Helix and strand recognition on a bacterial 3-oxoacyl-reductase

A surface that combines nonpolar side chains with exposed backbone poses a double problem. The side chains need partners of complementary size and shape, while backbone amides that give up water need hydrogen bonds in return. The 3-oxoacyl-reductase of the Pseudomonas syringae group presented such a surface, made of a strand, nearby helices and loops, to a 77-residue minibinder. All structures and outcomes described here were computed rather than measured.

The target sequence was: MGGVFPTPESPIYCASKFGLRGAMLSIGLDLAEKGIKVGSILPTATDTQMLRKEAIEGGNALQFIAPPQSPDDVARQVLLMLDKPCLERTPKPSESLASSLAMLFPNLLPRTTRLLQKRGEKGMKKYIESLGERGLAHRVEGIWRLK

The starting binder was: SSDFDDFVEELVKILKKRLDDDGKKVKVKVVDVDEGDTPFYVIIISDDDDDDDDDDDDDDDDRPLLVIMFPVFDPPN

Folding the sequences together gives this model.
């Protein structure tokens, strides 16, 4: 779920994503009145060395509820925005909608976070397996390691 | 850091190639905004005018087609 969903143990990072989203929407409104097309892409986790290390080390599973985005995935969103300009896009609108609905009912977050944790753990396992298939990680005595 | 720089560099290559394949030549500028605690990238896509002198009556080579704001992924390290 892009940068619009709170995760435990990352309060400053969570706050920065929400603040940046608000700023980008505000800038987009201002510049739209001047005829300048401005938009933002709220990524899910991006496929970087840092994310790969976090997955291997058993980090925050909530980042893996959606498949991490490749540069090609982000490029596709940019091209769609060029064709139909808008203030904001997300890689998976259905998951972005689910995140937004969860934020409407913040008192349910402890329950929804537990459910999403299980989905994130499944997603992290799939991501790690994909790293193995790509030759970026290998299993040594049952433990995944980056190459 | 270079981790996100590599991601953004590949993104720019893909954008240029796909837009060129669609018959659109573009300039892609990347601005790394690291002026505080919340780094992000600004990606500016504009028309790529092949004329190096700009024979137009206006600043078309500076007019953006789209400005993208892209937050830097979680810096746990």
């Amino acid at each position: 779920m892009g940068g619009v969903f709170p995760t435990p143990e990352s309060p400053i990072y969570c706050a920065s994503k929400f603040g940046l989203r608000g700023a980008m929407l505000s800038i987009g409104l201002d510049l739209a009145e001047k005829g300048i097309k401005v938009g933002s892409i709220l990524p899910t986790a991006t496929d970087t060395q840092m994310l790969r290390k976090e997955a291997i080390e058993g980090g925050n599973a909530l980042q893996f509820i959606a498949p991490p985005q490749s540069p090609d995935d982000v490029a596709r969103q940019v091209l769609l925005m060029l064709d139909k300009p808008c203030l904001e896009r997300t890689p998976k609108p259905s998951e972005s909608l689910a995140s937004s609905l969860a934020m409407l009912f913040p008192n349910l977050l402890p329950r929804t976070t537990r459910l999403l944790q299980k989905r994130g753990e499944k997603g992290m396992k799939k991501y790690i397996e994909s790293l193995g298939e790509r030759g970026l990680a290998h299993r040594v005595e049952g433990i995944w390691r980056l190459k | 850091s270079s981790d996100f720089d590599d991601f953004v560099e590949e993104l720019v290559k893909i954008l240029k190639k796909r837009l060129d394949d669609d018959g659109k030549k573009v300039k892609v500028k990347v601005v790394d905004v690291d002026e505080g605690d919340t780094p992000f990238y600004v990606i500016i896509i504009s028309d790529d005018d092949d004329d190096d002198d700009d024979d137009d009556d206006d600043d078309d080579d500076d007019r953006p087609l789209l400005v993208i704001m892209f937050p830097v992924f979680d810096p746990p390290n």

In the starting model, the binder's first helix lay against the target's helix around A75 and loop around T48. Its third strand paired with target residues K37 to I41, and the following loop reached target Y13. Each variant carried two changes to the binder and was compared with the parent, the best design up to that point.

In terms of predicted binding, L66Q with F73P was a step backward from the parent. On the third strand, L66 had rested against target K37, M81 and L82, whereas glutamine only grazed K37. In the loop, proline gave up the contact of F73 with target L51 and merely brushed Y13 and K17. Both changes removed nonpolar packing, so either could have been responsible.

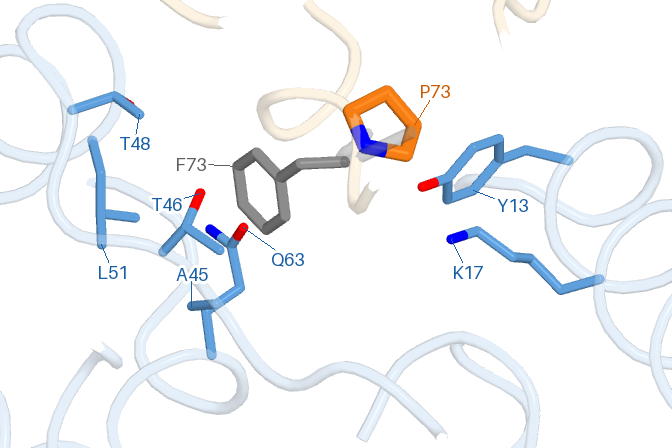
F73P near target Y13, K17 and L51, with the old side chain in gray, the new one in orange and target residues in blue. In every panel, a dashed line is a polar contact in that particular model; the discussion ignores those that don't recur across predictions.

Against the parent, the L15V and F73M variant tied on predicted affinity. In the first helix, the shorter valine kept target A75 and V78 but no longer reached L79. Methionine traded target L51 for K17 and P43, and its backbone hydrogen-bonded to target Y13. The gains may have offset the losses.

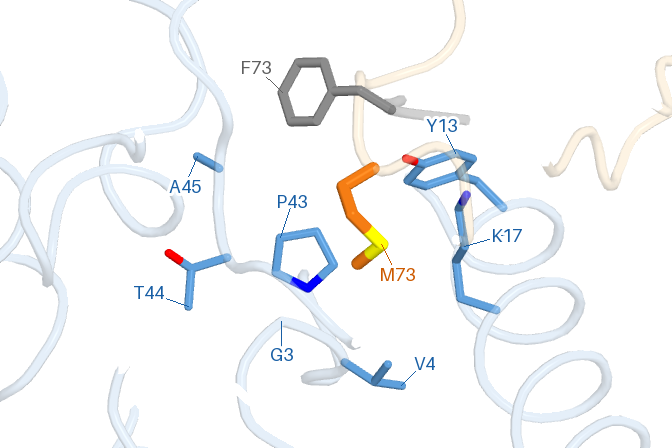
F73M with target Y13, K17 and P43.

With E10R and L65I, modelled engagement with the target likely faded. Helix residue E10 had lain against target P71, and arginine instead formed a salt bridge with target D72. Strand residue 65 remained marginal. The pose shifted and binder F7 lost target T46 and S70, which suggested that the new charge pairing did not repay the disturbed packing.

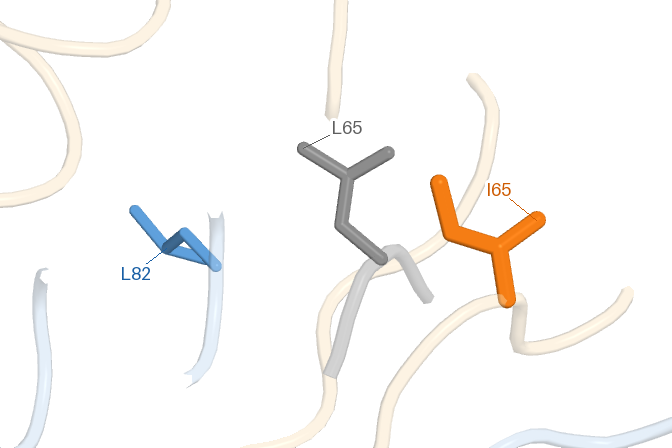
L65I beside target L82.

L11Y with D74G was a large step backward in computed binding. L11 had fitted against target P71, V74 and A75, and loop residue D74 had hydrogen-bonded through its backbone to target Y13. The variant could not be placed reliably. Tyrosine may have crowded the helix contact, or glycine may have loosened the loop.

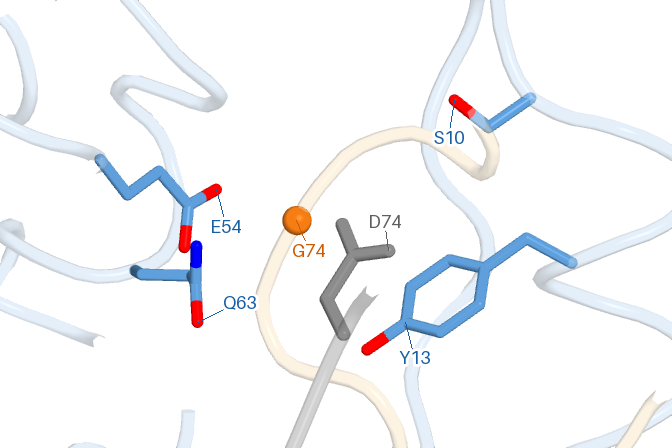
D74G with target S10, Y13, E54 and Q63.

The L15D and L65E variant lost heavily on predicted affinity. L15 had covered target A75, V78 and L79, while L65 had scarcely met the target. No dependable pose emerged. The cost of burying a carboxylate against nonpolar side chains made L15D the likelier cause, although it was not tested alone.

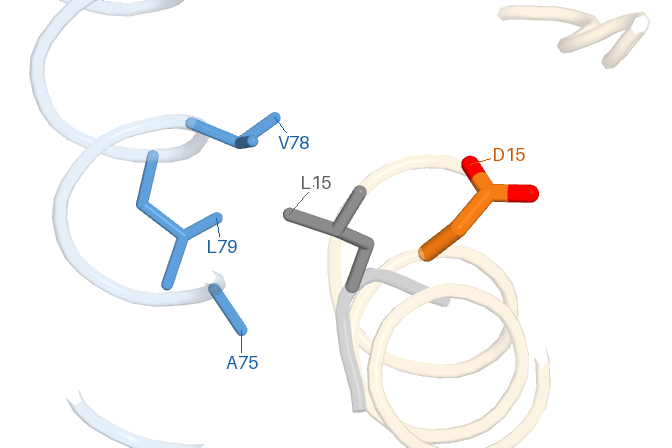
L15D facing target A75, V78 and L79.

With T38F and D74P, predicted engagement likely remained steady. Phenylalanine, in a binder loop, kept the contact with target S16 and added I12. Proline lost the backbone hydrogen bond to target Y13 and only skimmed that residue. Either these peripheral contacts mattered little or the effects cancelled.

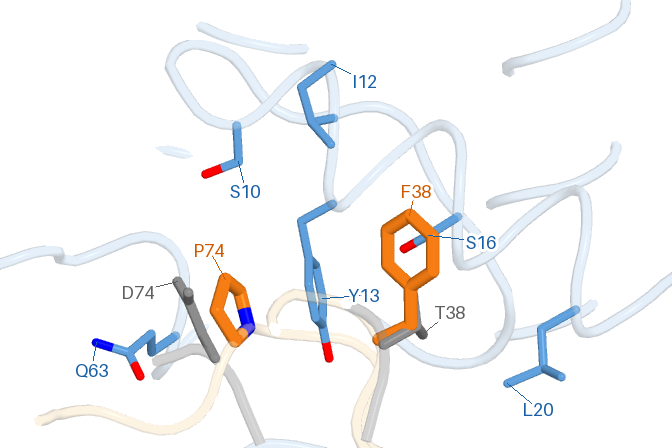
D74P and T38F with target I12, Y13 and S16.

For modelled binding, I68A with D74V was a setback. I68 had packed against target I41 and V78. Alanine instead met target M24 and S40 and took up backbone bonds to G39 and I41, a role previously held by binder M69. Valine kept the backbone bond to target Y13. The strand appeared to have slipped in register, perhaps because alanine was too small to anchor it.

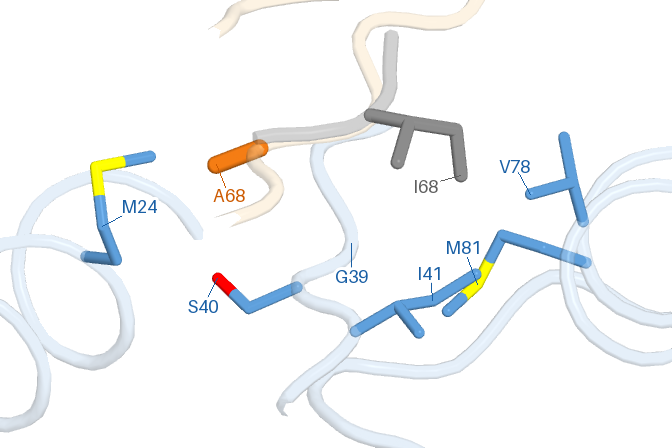
I68A with target M24, G39, S40, I41 and V78.

The L19M and P76F variant fell behind the parent on predicted affinity. In the helix, methionine retained target L82 but let go of L79. Near the binder's end, phenylalanine touched target M50 just as proline had. These small differences did not clearly explain the loss.

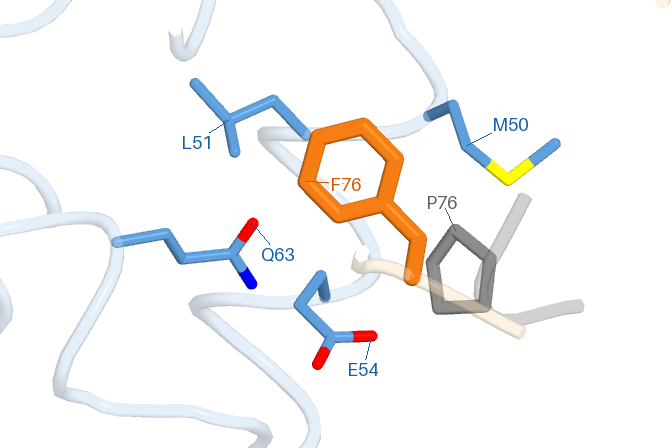
P76F near target M50, L51 and E54, with the old binder laid onto the new pose.

With L11V and F70L, computed engagement likely intensified. Valine kept the contacts of L11 with target P71, V74 and A75. On the strand, leucine preserved those of F70 with target P43 and V74 and added I41. Smaller nonpolar side chains may have let helix and strand settle together around target V74. Both changes were carried forward in the new parent.

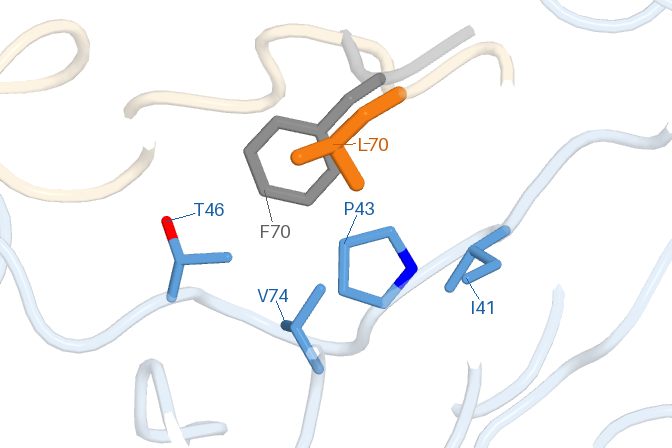
F70L with target I41, P43, T46 and V74.

In predicted binding, E10D with R18V was neither a gain nor a loss. Aspartate still touched target P71. Valine, further along the helix, kept target L79 but gave up the salt bridge of R18 with target D72. That ion pair seemed dispensable, as solvent-exposed pairs often are.

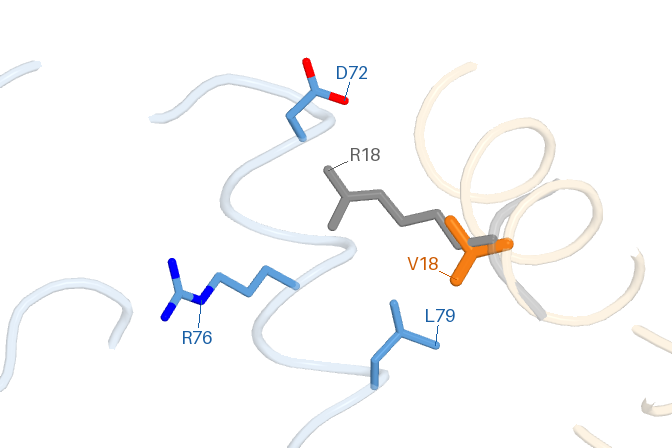
R18V with target D72, R76 and L79.

The F40L and V67P variant lost by a wide margin on modelled affinity. On the second strand, leucine held target L20 but not I27. V67 had made backbone hydrogen bonds with target K37 and G39, whereas proline made only glancing contacts. Proline has no amide hydrogen to donate, so broken strand pairing was the most plausible cause.

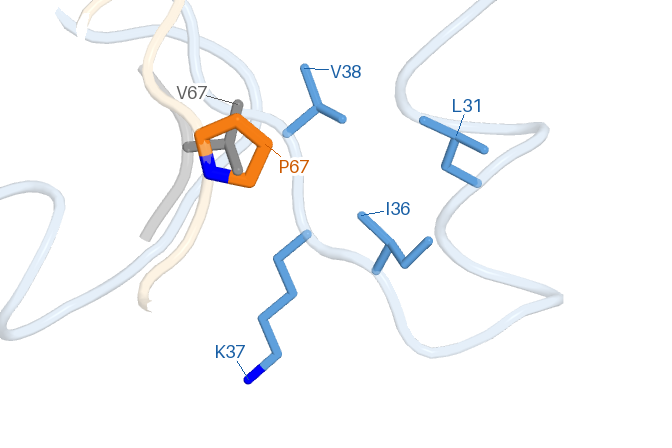
V67P beside target I36, K37 and V38.

With D3Y and L65Y, predicted engagement likely faded sharply. Near the start of the helix, D3 had touched target T48 and Q49 and hydrogen-bonded to the backbone of Q49 and M50. A carboxylate suits exposed amides of this kind, and tyrosine found no lasting contact there. Y65 gained a hold on target L82, but binder L19 lost it. The missing polar anchor probably contributed to the decline.

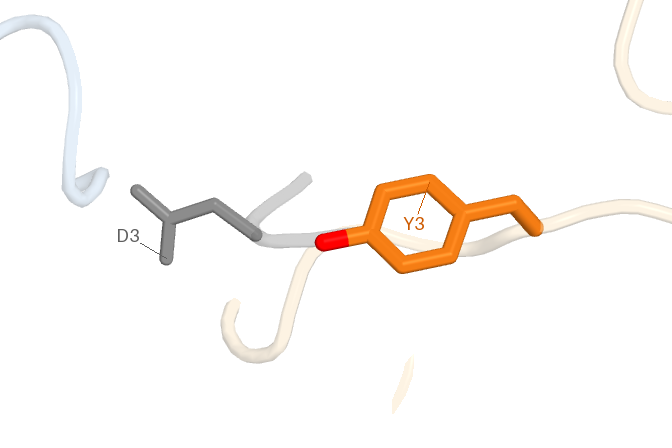
D3Y, with the old binder laid onto the new pose and no target residue close enough to be drawn.

F7N with L70F was a severe reverse for computed binding. The ring of helix residue F7 had been bedded among target T46, D47, T48, S70, P71 and V74, while L70 had met target I41, P43 and V74. The variant had no reliable pose. Since the starting design had docked with F70, suspicion fell mainly on the small, polar asparagine.

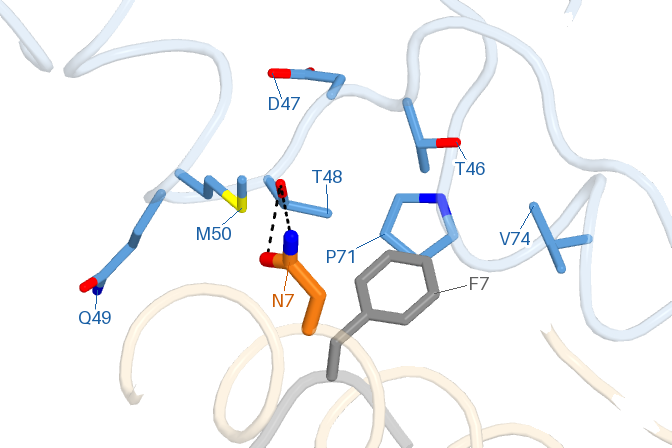
F7N with target T46, T48, P71 and V74.

Against the parent, the L15I and I68V variant won on predicted affinity. Isoleucine kept target A75 and V78 while releasing L79, and valine retained target I41, V78 and M81. In the binder's loop, D74 gained a hydrogen bond to target T46 and P75 met target Y13. A closer fit around target V78 was a possible explanation, though neither change was isolated. Both were retained, and this variant became the parent.

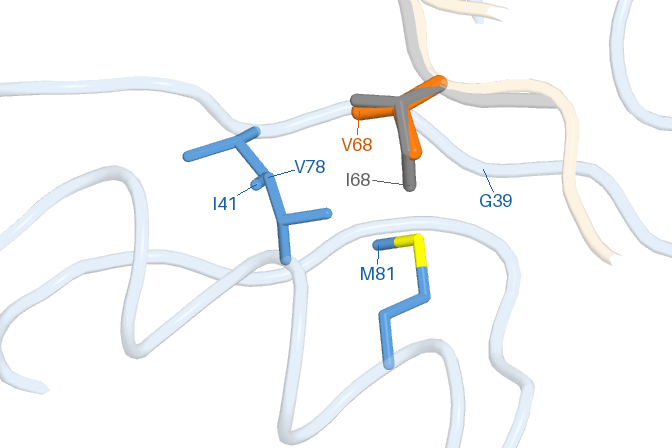
I68V with target I41, V78 and M81.

With M69I and P76H, modelled engagement likely held steady. Isoleucine preserved the backbone bonds to target G39 and I41 and the packing on M24 and S40, exchanging I27 for V38. Histidine grazed target E54, where proline had had no stable partner. A beta-branched residue, generally comfortable in strands, appeared to be an adequate substitute for M69.

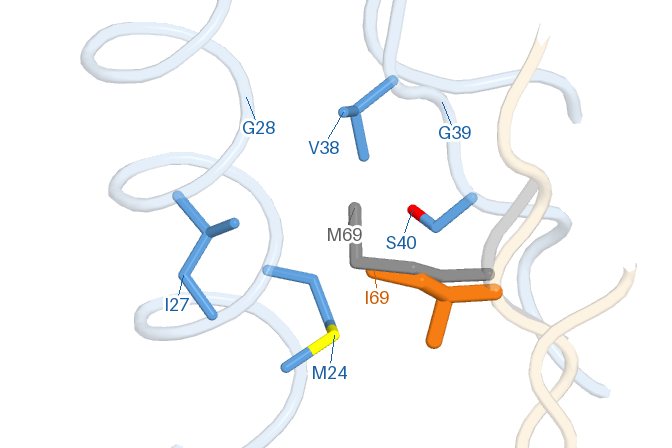
M69I with target M24, I27, V38 and S40.

In terms of predicted binding, D3S with P71V was a step down. Serine maintained the hydrogen bonds to the backbone of target Q49 and M50 but lost T48. On the strand, valine added a backbone bond to target I41 and kept L20 and L42, yet surrendered M24 and P43. The extra bond may have been worth less than the lost packing or the charge of D3.

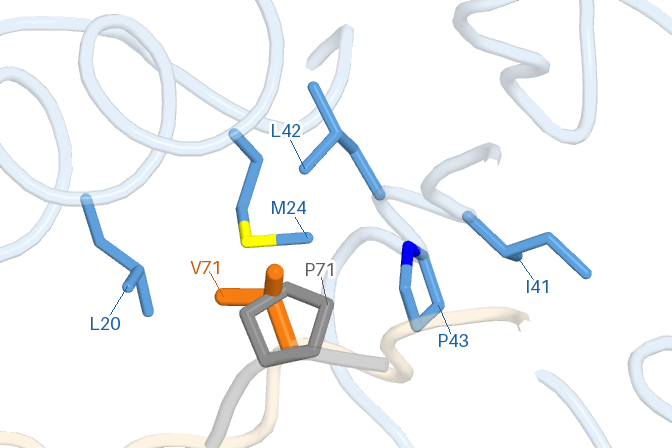
P71V with target L20, M24, I41, L42 and P43.

The D3N and M69L variant lost on computed affinity. Asparagine dropped the hydrogen bonds to target Q49 and M50 and only brushed T48. Leucine lost the backbone pairing with target G39 and I41, along with M24, I27 and S40, and packed on I41 instead. Both the helix anchor and the strand were disturbed, so the cost could not be assigned to one.

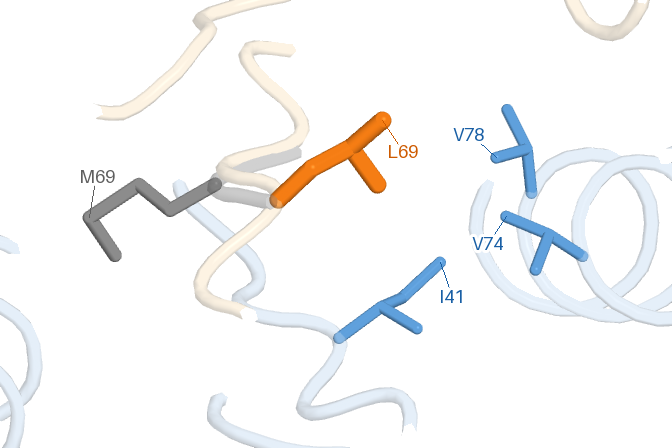
M69L with target I41, V74 and V78, with the old binder laid onto the new pose.

With E10L and L66H, predicted engagement likely weakened. Leucine touched target P71 as glutamate had. Histidine kept target L82 and reached P85, but left K37 and M81. Like the earlier glutamine, it was more polar than L66, and the result was consistent with a preference for nonpolar packing there.

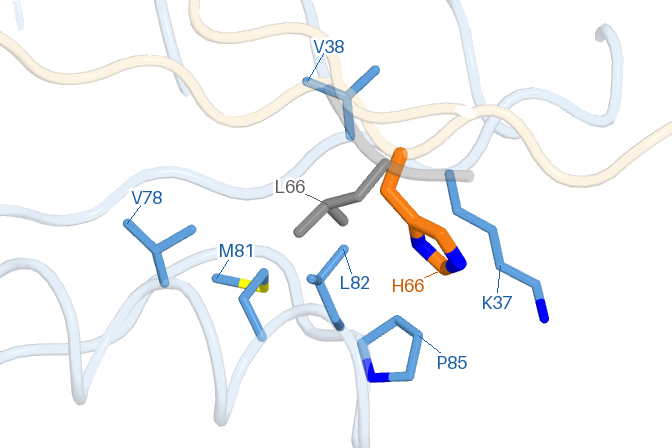
L66H with target K37, M81, L82 and P85.

For modelled binding, F4L with L19I was neither an advance nor a retreat. Leucine only skimmed target T46 and T48, on which F4 had packed, and isoleucine held target L79 but not L82. Binder P75 moved from target Y13 to M50, L51 and E54, which may have compensated for the losses at the helix ends.

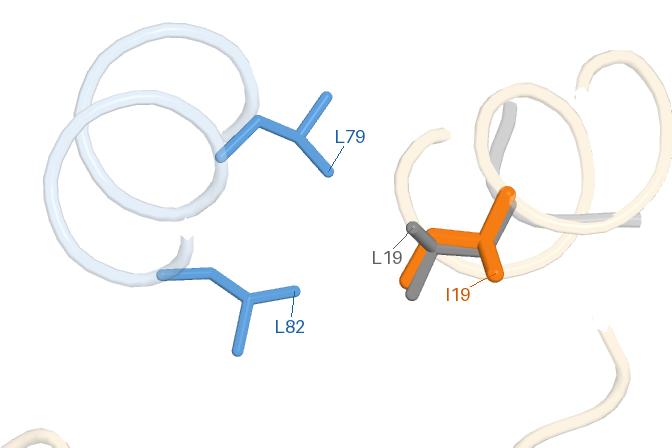
L19I with target L79 and L82.

The best design therefore carried L11V, L15I, I68V and F70L. It was predicted to bind far better than the starting design, with a confidently modelled interface.

Its sequence was: SSDFDDFVEEVVKIIKKRLDDDGKKVKVKVVDVDEGDTPFYVIIISDDDDDDDDDDDDDDDDRPLLVVMLPVFDPPN

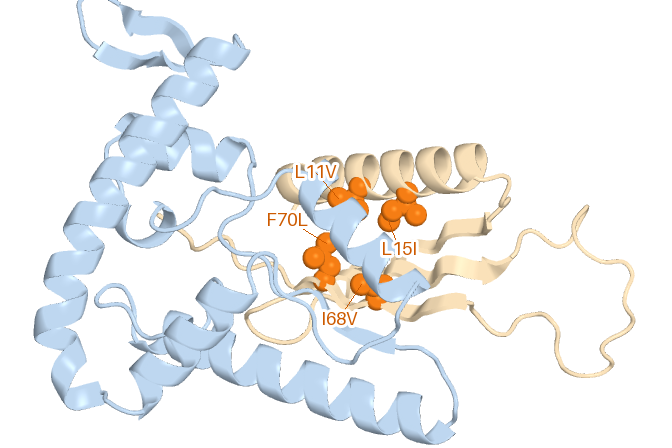
The final complex, with the target in pale blue, the binder in pale orange and the side chains that differ from the start as orange spheres.

Because the changes came in pairs, the preferences at single positions remained inferences. On the binder's helix, the predictions favored aspartate at position 3 for the target backbone at Q49 and M50, and phenylalanine at 7 between the target's T48 loop and P71. Compact branched side chains at 11 and 15 suited the target surface from P71 to V78.

On the binder's third strand, the predictions favored unbroken backbone pairing through positions 67 and 69, with methionine or isoleucine at 69. Leucine at 66, valine at 68, leucine at 70 and proline at 71 supplied nonpolar packing along the target surface from L82 to L20. Positions 4, 18, 38 and 73 appeared more tolerant.

The changes to avoid were proline at 67, polar or charged residues at 7, 15 and 66, tyrosine at 3 or 11, and alanine at 68. Overall, the predictions favored an intact strand pairing flanked by nonpolar side chains of fitting size, rather than added bulk or salt bridges.